User: The target is a peroxiredoxin-like family protein from Pseudomonadota.

Target sequence: LLIFFRFAGCPACNIALPYYAETLWPVLRARGIPLVALSPQQPDRLVEIKRRHDLPFAVATDRDNQLARLLGISFLPDDRPSPPPAGWIGEVTGTGSWELPQPAVLLLGPGRVVQRLQVSPDWLDRPEADDILAWLR

Starting binder: VDLDALSPQERIRYQWRELKELLRRVREDGLSPEGTYDVFEALGVLDESYPPPTFLRDARENANRMRRLAQ

Structure prediction before any mutation:
């Protein structure tokens, strides 16, 4: 199971990932289902959200949004000032890019076949754990 | 609510519920990007790397565009 999140400093991500650690991960672990949370943010910055919340699942970098682009879930914001203002997302992520994944949850089957995908264009919108768990039946 | 008085598990569930209410307020009541930022500040989930409130406005505009593309 893959969870795409924006970056370690995202307040919605800092609410959702601990929620999934409490509500989703125990079931996935019991069933032997791996969970990886993905962001384009550089790995040294991503370790902060895992450490801050003591997340029991893997948190990894999707370099250059490669997987997000392949799935068609990445986006670029319309408002991209030039030169970028201080504290812009490319500086925060360490990527130098405005590109971010839409929040998404992806269930992969054998052969890396997409079995389920939930994606939202709304960065505040994350699925309930019970909705994700319903996929596993 | 005093977040420091909540157990870690209670805080997690409270924050999740408040996030769902925040989503409803943005979608249904037209809550501003500044109001969204204030809610996150009250929930204690902002850190120094998070961009200023104008960045939150851009997220709403992107959500609207993605909705159109999904049609």
């Amino acid at each position: 199971l893959l969870i795409f999140f924006r970056f370690a400093g995202c307040p919605a991500c800092n609410i959702a990932l601990p929620y999934y650690a409490e509500t989703l991960w125990p079931v996935l672990r019991a069933r032997g289902i791996p969970l990886v949370a993905l962001s384009p943010q550089q790995p040294d910055r991503l370790v902060e959200i895992k450490r801050r919340h003591d997340l029991p699942f893997a948190v990894a970098t999707d370099r250059d949004n490669q997987l997000a682009r392949l799935l068609g879930i990445s986006f670029l914001p319309d408002d991209r000032p030039s030169p970028p203002p201080a504290g812009w997302i490319g500086e925060v992520t360490g990527t130098g890019s405005w590109e971010l994944p839409q929040p998404a949850v992806l269930l992969l089957g054998p052969g890396r076949v997409v079995q389920r995908l939930q994606v939202s264009p709304d960065w505040l919108d994350r699925p309930e754990a019970d909705d994700i768990l319903a996929w596993l039946r | 609510v005093d977040l420091d008085a909540l157990s870690p598990q209670e805080r997690i569930r409270y924050q999740w519920r408040e996030l769902k209410e925040l989503l409803r307020r943005v979608r249904e009541d037209g809550l501003s990007p500044e109001g969204t930022y204030d809610v996150f500040e009250a929930l204690g989930v902002l850190d120094e790397s998070y961009p200023p409130p104008t960045f939150l406005r851009d997220a709403r505009e992107n959500a609207n565009r993605m909705r159109r593309l999904a049609q």

Reply: Every structure and binding change here is predicted by computation, not measured.

User: Do p.Gln9Glu and p.Tyr50Phe make this a better or a worse binder?

Reply: A far better one, by prediction, and it becomes the reference, the design to build on and beat. Without its hydroxyl, binder loop residue 50 keeps target Phe7 and Pro11 and trades Cys10 for Gly9 and Val92. In helix 1, Glu9 only grazes target Glu22, where glutamine packed. This variant alone cannot apportion the credit.

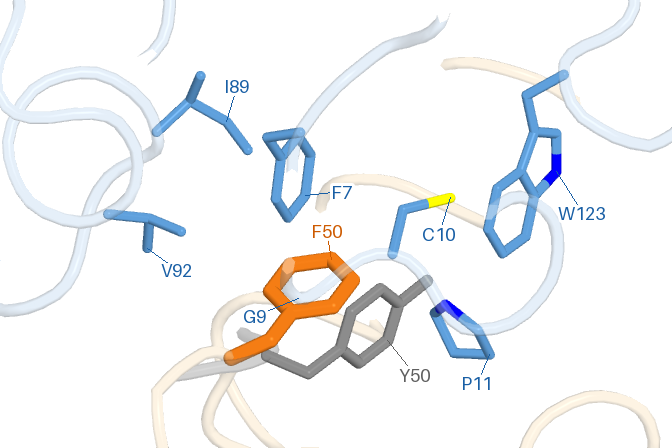
Position 50 in p.Tyr50Phe, old side chain gray and new orange, with target residues including Phe7, Pro11 and Val92 in blue. The close-ups each come from a single predicted structure, whose polar contacts are dashed; a bond that most other predictions lack is treated as absent in the text.

User: Would the reversal, p.Phe50Tyr, bind weaker than the reference, or stronger?

Reply: Stronger, the model predicts, making it the new reference. Tyr50 keeps target Phe7, Pro11 and Val92 but leaves Gly9, and binder Asp47 gains a salt bridge to target Arg45. Only p.Gln9Glu now differs from the start, so it accounts for the earlier gain, though its contacts do not show why.

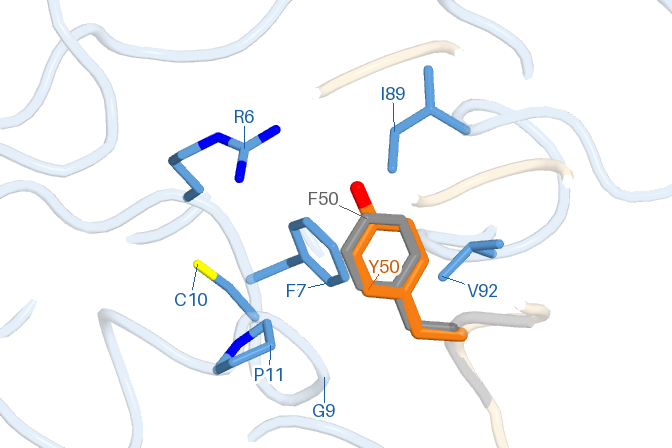
The p.Phe50Tyr site beside target Phe7, Gly9, Pro11 and Val92.

User: With p.Tyr50Phe and p.Asn64Asp, would the binder hold on more firmly?

Reply: No, far less firmly in the prediction. Phe50 trades target Val92 for Cys10 and Trp123, the pose shifts, and binder Thr54 loses its hydrogen bond to the target's Gly87 backbone. Position 64 in helix 3 has no stable contact either way, so its role is unclear.

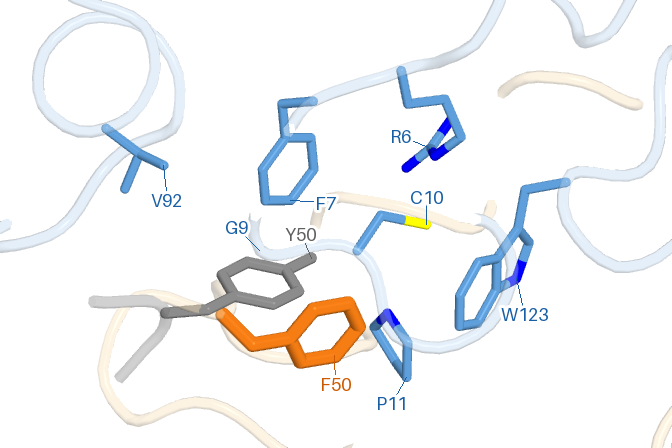
The p.Tyr50Phe site among target Phe7, Cys10, Pro11 and Trp123.

User: Does p.Leu46Arg give a better or a worse binder?

Reply: A far worse one, as modelled. The loop leucine brushes target Pro11, while arginine finds no lasting partner. Binder Asp47 loses target Gly9 and Arg45, and Tyr50 leaves target Pro11, suggesting that the mutation disturbs the surrounding loop.

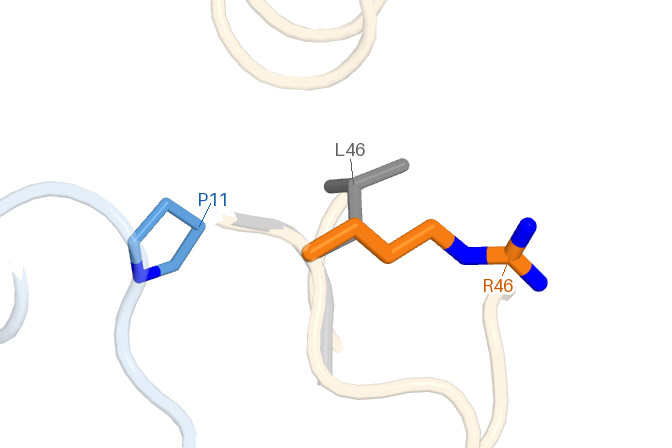
The p.Leu46Arg site with target Pro11.

User: Would a variant with p.Phe40Met, p.Phe55Leu and p.Asn62Glu bind weaker or stronger?

Reply: Much weaker, it is predicted. Phe40 in helix 2 spans target Pro11, Ala12, Ile15, Trp123 and Leu124; methionine reaches only Pro11 and Ala12. In helix 3, Leu55 loses target Trp123, and Glu62 lacks asparagine's hydrogen bonds to target Asp122 and the Trp123 backbone. Thinner hydrophobic packing and lost polar contacts may both contribute.

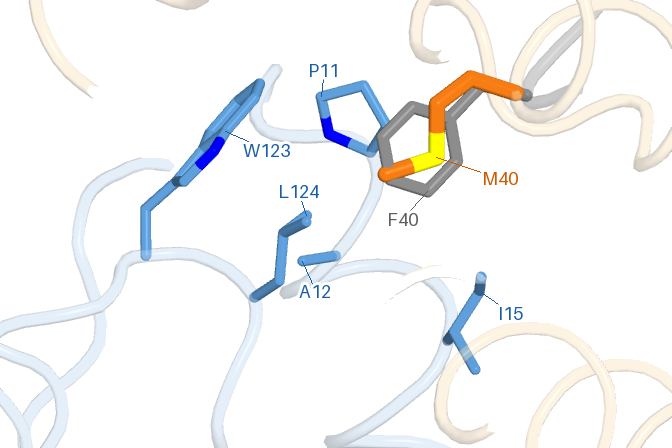
The p.Phe40Met site against target Pro11, Ala12, Ile15, Trp123 and Leu124.

User: Would p.Gln15Arg with p.Glu48Pro tighten the hold?

Reply: No, the computed hold is looser. Either residue at binder position 15 rests on target Ile15, and neither at 48 has a steady partner. Binder Lys20 loses its salt bridge to target Asp125, and Asp47 leaves target Gly9. Proline may constrain the loop, but the direct contacts offer no explanation.

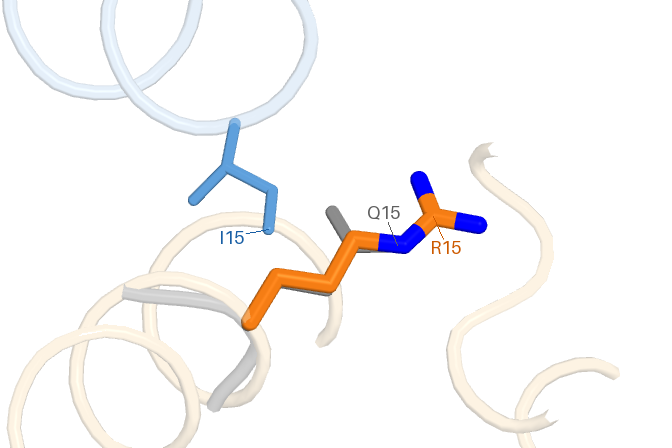
The p.Gln15Arg site next to target Ile15.

User: Is the binder better or worse with p.Leu19Ala, p.Val26Leu and p.Glu61Lys?

Reply: Far worse by prediction, with no reliable placement on the target and so no new contacts to read. In the reference, Leu19 covers target Ala12 and Ile15, Val26 meets target Leu124, and Glu61 hydrogen-bonds to the target's Asp78 backbone. Alanine could leave a hydrophobic gap, but that is conjecture.

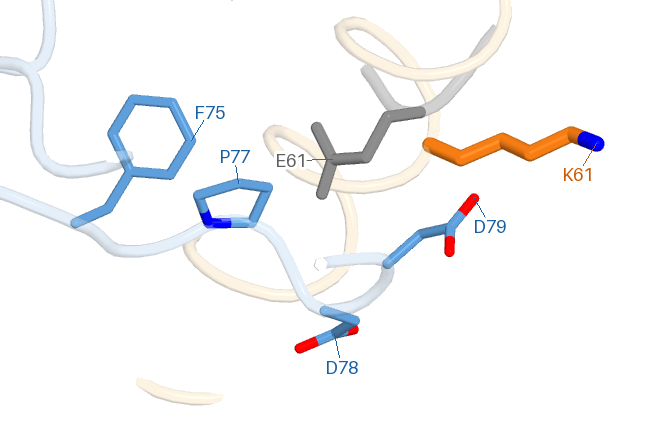
The p.Glu61Lys site, with the variant laid onto the earlier design's pose, near target Phe75, Pro77, Asp78 and Asp79.

User: Would p.Arg11Gln plus p.Glu48Pro bind weaker or stronger?

Reply: Far weaker, the model indicates. Neither position engages the target consistently, before or after, yet binder Asp47 loses target Gly9 and Arg45. Both Pro48 variants lose that Gly9 contact, which hints at a distorted loop, although neither isolates the proline.

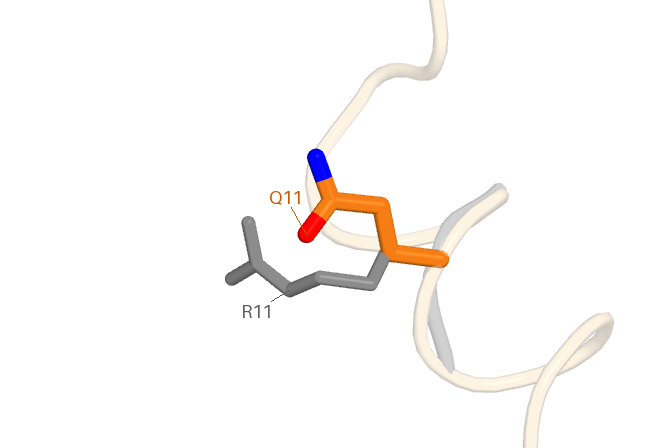
The p.Arg11Gln site, with no target residue near enough to draw.

User: Given p.Val45Leu and p.Asn62Ser, would the binder grip more firmly?

Reply: No, its predicted grip is much weaker. Loop residue 45 keeps target Pro11 and Ile15 but loses Asn14. Binder residue 62 leaves target Asp122 and Trp123 for Pro77 and the Asp78 backbone as the pose shifts. The new contacts apparently fail to replace the old.

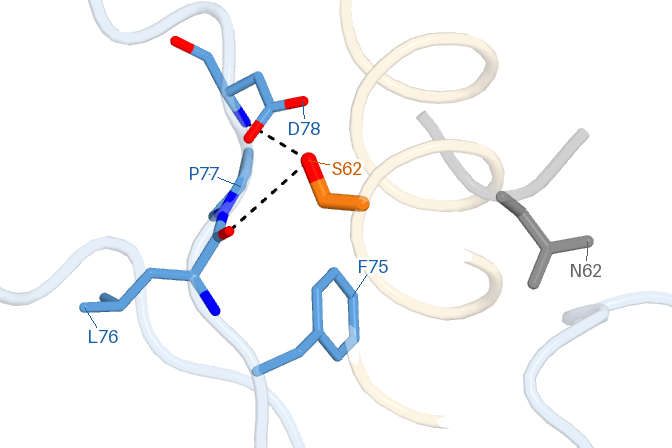
The p.Asn62Ser site, with the old binder laid onto the new pose, near target Phe75, Leu76, Pro77 and Asp78.

User: Do p.Leu19Tyr, p.Asp47Thr and p.Glu61His improve the binder or worsen it?

Reply: They worsen it greatly in the model. Tyr19 adds contacts with target Leu124 and Arg126, but neutral Thr47 cannot keep aspartate's salt bridges to target Arg45 and Arg52, and His61 loses the hydrogen bond to the target's Asp78 backbone. The binder also shifts, perhaps to accommodate the bulky tyrosine.

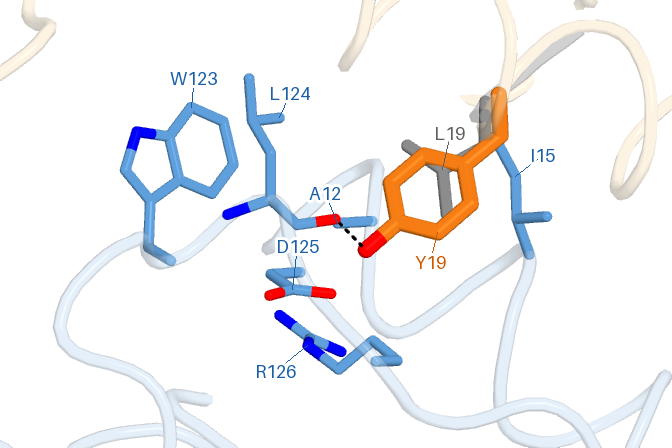
The p.Leu19Tyr site among target Ala12, Ile15, Leu124 and Arg126.

User: Would p.Phe55Leu with p.Met66Lys bind weaker or stronger than the reference?

Reply: Weaker, by prediction. Leu55 still meets target Pro11 and Trp123, though with a smaller side chain. Further along helix 3, Lys66 forms a salt bridge to target Asp122 but gives up methionine's packing against Pro121. The charge pair may not repay the lost nonpolar contact.

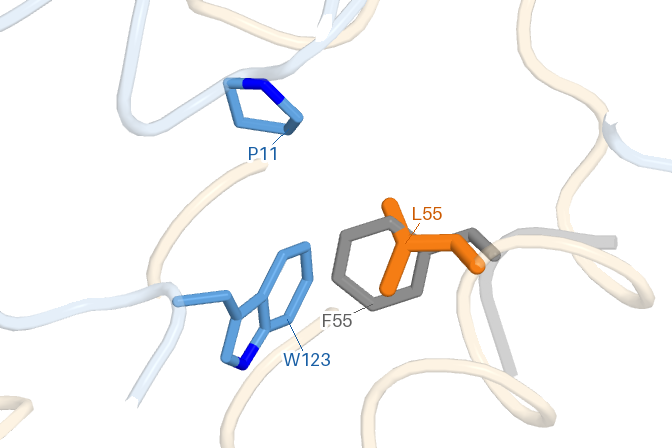
The p.Phe55Leu site beside target Pro11 and Trp123.

User: Would the hold be firmer with p.Leu23Phe, p.Asp58Glu and p.Glu61Tyr?

Reply: No, it is expected to be less firm. Phe23 adds contact with target Asp122 and Glu58 settles against target Ile89, but Tyr61 keeps only target Pro77, losing the hydrogen bond to the Asp78 backbone. Binder Arg27 also loses its salt bridge to target Asp125. Aromatic bulk may suit these acidic loops poorly.

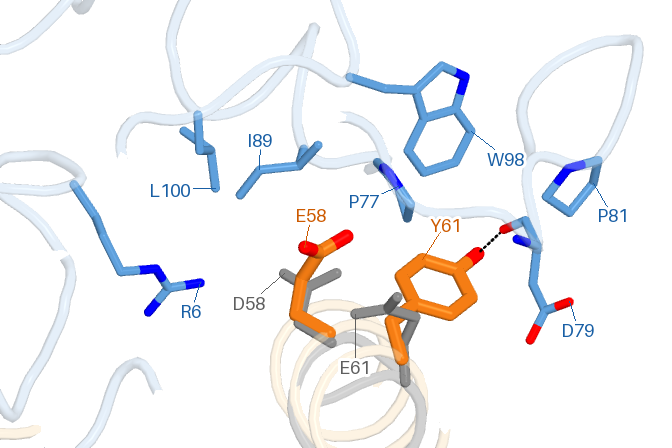
The p.Glu61Tyr and p.Asp58Glu sites with target Arg6, Pro77, Asp79 and Ile89.

User: Do p.Phe40Leu and p.Thr54Ile make a better or a worse binder?

Reply: A far worse one, as computed, with an altered pose. Leu40 retains target Pro11 and Trp123 but loses Ala12, Ile15 and Leu124. In helix 3, Thr54 hydrogen-bonds to the target's Gly87 backbone and lies against Trp88, whereas isoleucine, lacking a hydroxyl, disengages. Either loss could matter.

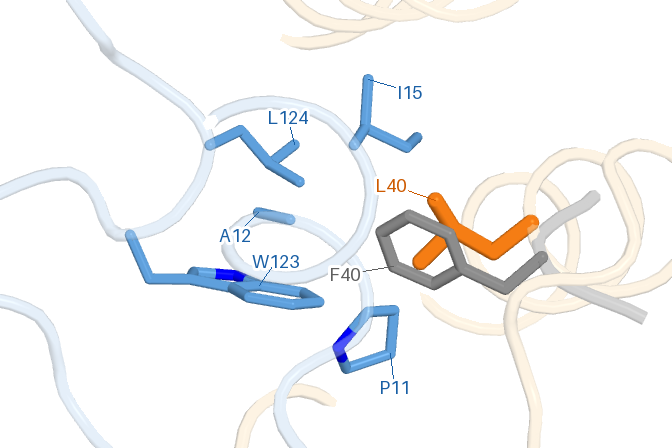
The p.Phe40Leu site facing target Pro11, Ala12, Ile15, Trp123 and Leu124.

User: Would the p.Arg17Met variant bind weaker or stronger?

Reply: Weaker, the model predicts. Arg17 in helix 1 forms a salt bridge with target Glu128, while uncharged methionine has no lasting contact. Binder Lys20 and Asp47 also lose their bridges to target Asp125 and Arg45, respectively. As a lone mutation, this supports arginine here, probably for its charge.

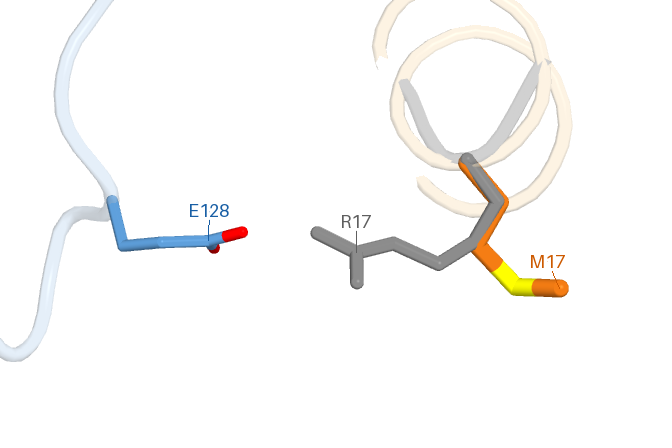
The p.Arg17Met site with target Glu128.

User: With p.Ile12Leu and p.Arg27Leu, would the binder hold on more firmly?

Reply: No, far less firmly, as modelled. In helix 1, residue 12 keeps target Pro18 but swaps Tyr19 for Glu22. Leu27 merely skims target Asp122, where arginine forms salt bridges to Asp122 and Asp125. The binder moves, plausibly because both its fit and its charge pairing change.

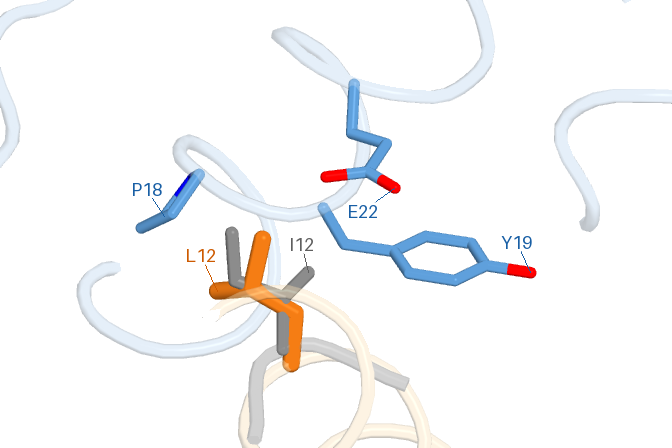
The p.Ile12Leu site near target Pro18, Tyr19 and Glu22.

User: Is the binder better or worse with p.Leu23Arg, p.Tyr50Phe and p.Glu61Asp?

Reply: Better, by prediction, and this variant becomes the reference. Arg23 in helix 1 preserves leucine's packing against target Leu124 and Asp125 and adds salt bridges to Asp122 and Asp125, while binder Lys20 and Arg27 lose theirs to Asp125. The shorter Asp61 adds a hydrogen bond to the target's Asp79 backbone, despite remaining near the like charge of Asp78. Phe50 trades target Val92 for Gly9. Since tyrosine wins the earlier direct comparison at 50, the gain probably comes from Arg23, Asp61 or both.

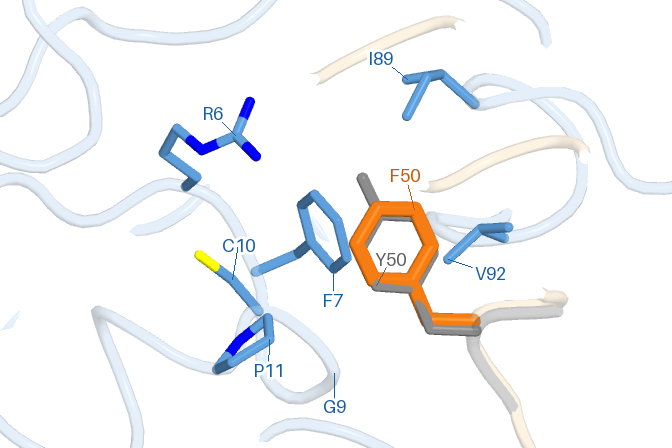
The p.Tyr50Phe site alongside target Phe7, Gly9, Pro11 and Val92.

User: Would p.Arg23His, p.Val26Met and p.Asn62Leu bind weaker than this reference, or stronger?

Reply: Much weaker in the prediction. His23 offers a hydrogen bond to target Asp122 in place of arginine's salt bridges, and Met26 keeps valine's contact with target Leu124. Binder residue 62 moves from target Trp123 to Phe75, Leu76 and Pro77 as the pose shifts. Lost charge and that displacement are both plausible causes.

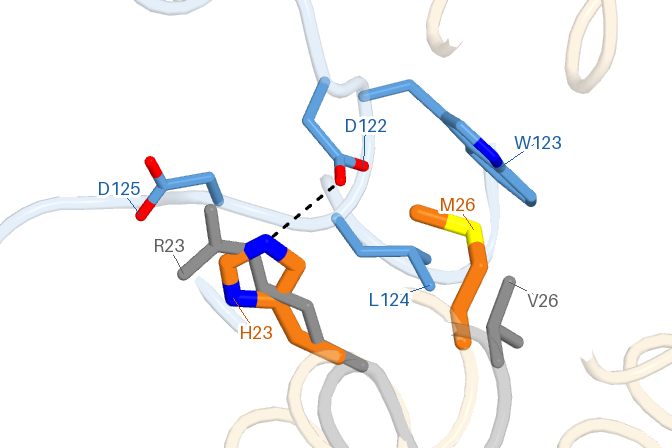
The p.Arg23His and p.Val26Met sites by target Asp122, Trp123, Leu124 and Asp125.

User: Would p.Arg23Glu, p.Ala59Leu and p.Arg65Leu give a firmer hold?

Reply: No, the computed hold is far weaker. Glu23 puts a negative charge beside target Asp122 and Asp125, and binder Arg27 loses its bridge to Asp122. In helix 3, Leu59 meets target Trp123 more fully than alanine, and Leu65 keeps arginine's contact with target Phe75. Repulsion is the likeliest explanation, though it is not tested alone.

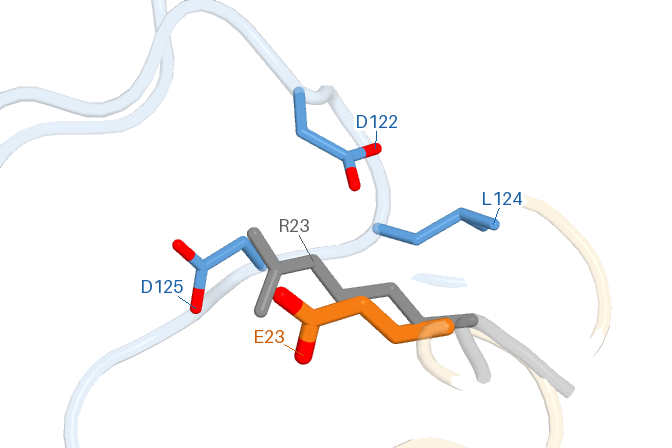
The p.Arg23Glu site opposite target Asp122, Leu124 and Asp125.

User: Which design is best overall?

Reply: The one carrying p.Gln9Glu, p.Leu23Arg, p.Tyr50Phe and p.Glu61Asp. It is predicted to bind far better than the start, with a confidently modelled interface.

Final binder: VDLDALSPEERIRYQWRELKELRRRVREDGLSPEGTYDVFEALGVLDESFPPPTFLRDARDNANRMRRLAQ

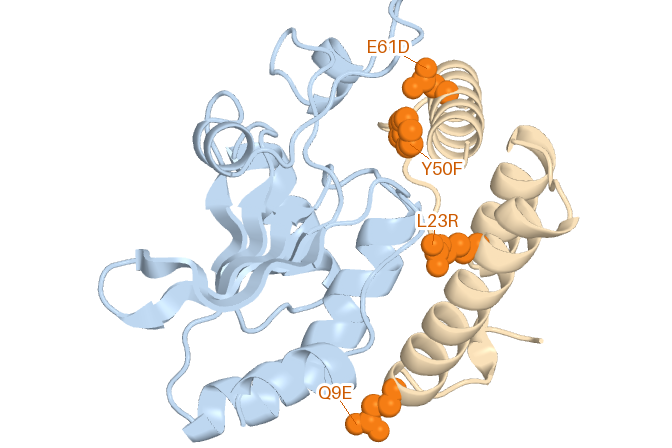
The whole final complex, target pale blue and binder pale orange, with side chains that differ from the start as orange spheres.

User: What does this target want from a binder?

Reply: The predictions favor a hydrophobic centre over target Pro11, Ile15, Trp123 and Leu124, supplied by aromatic Phe40 and Phe55 and aliphatic Leu19, Val26 and Val45. Binder Ile12 and Trp16 extend the packing to target Tyr19, and an aromatic ring at 50 covers target Phe7, with tyrosine ahead in the only direct comparison.

Around that centre, they favor complementary charges: binder Arg23 and Arg27 at the target loop bearing Asp122 and Asp125, and binder Asp47 facing target Arg45 and Arg52. Short polar side chains suit binder positions 54, 61 and 62, with Thr54 and Asp61 hydrogen-bonding to target backbone. Binder Glu9 and Arg17 each have isolated support, although Glu9 sits near the like charge of target Glu22 and Arg17's salt bridge is absent from the final model.

The predictions disfavor shrinking the central hydrophobic residues, placing an acid at 23, removing the charge at 27 or 47, and putting Arg46 or Pro48 in the binder's loop. Apart from Arg46, these warnings rest on combined mutations, so each position's share remains an inference.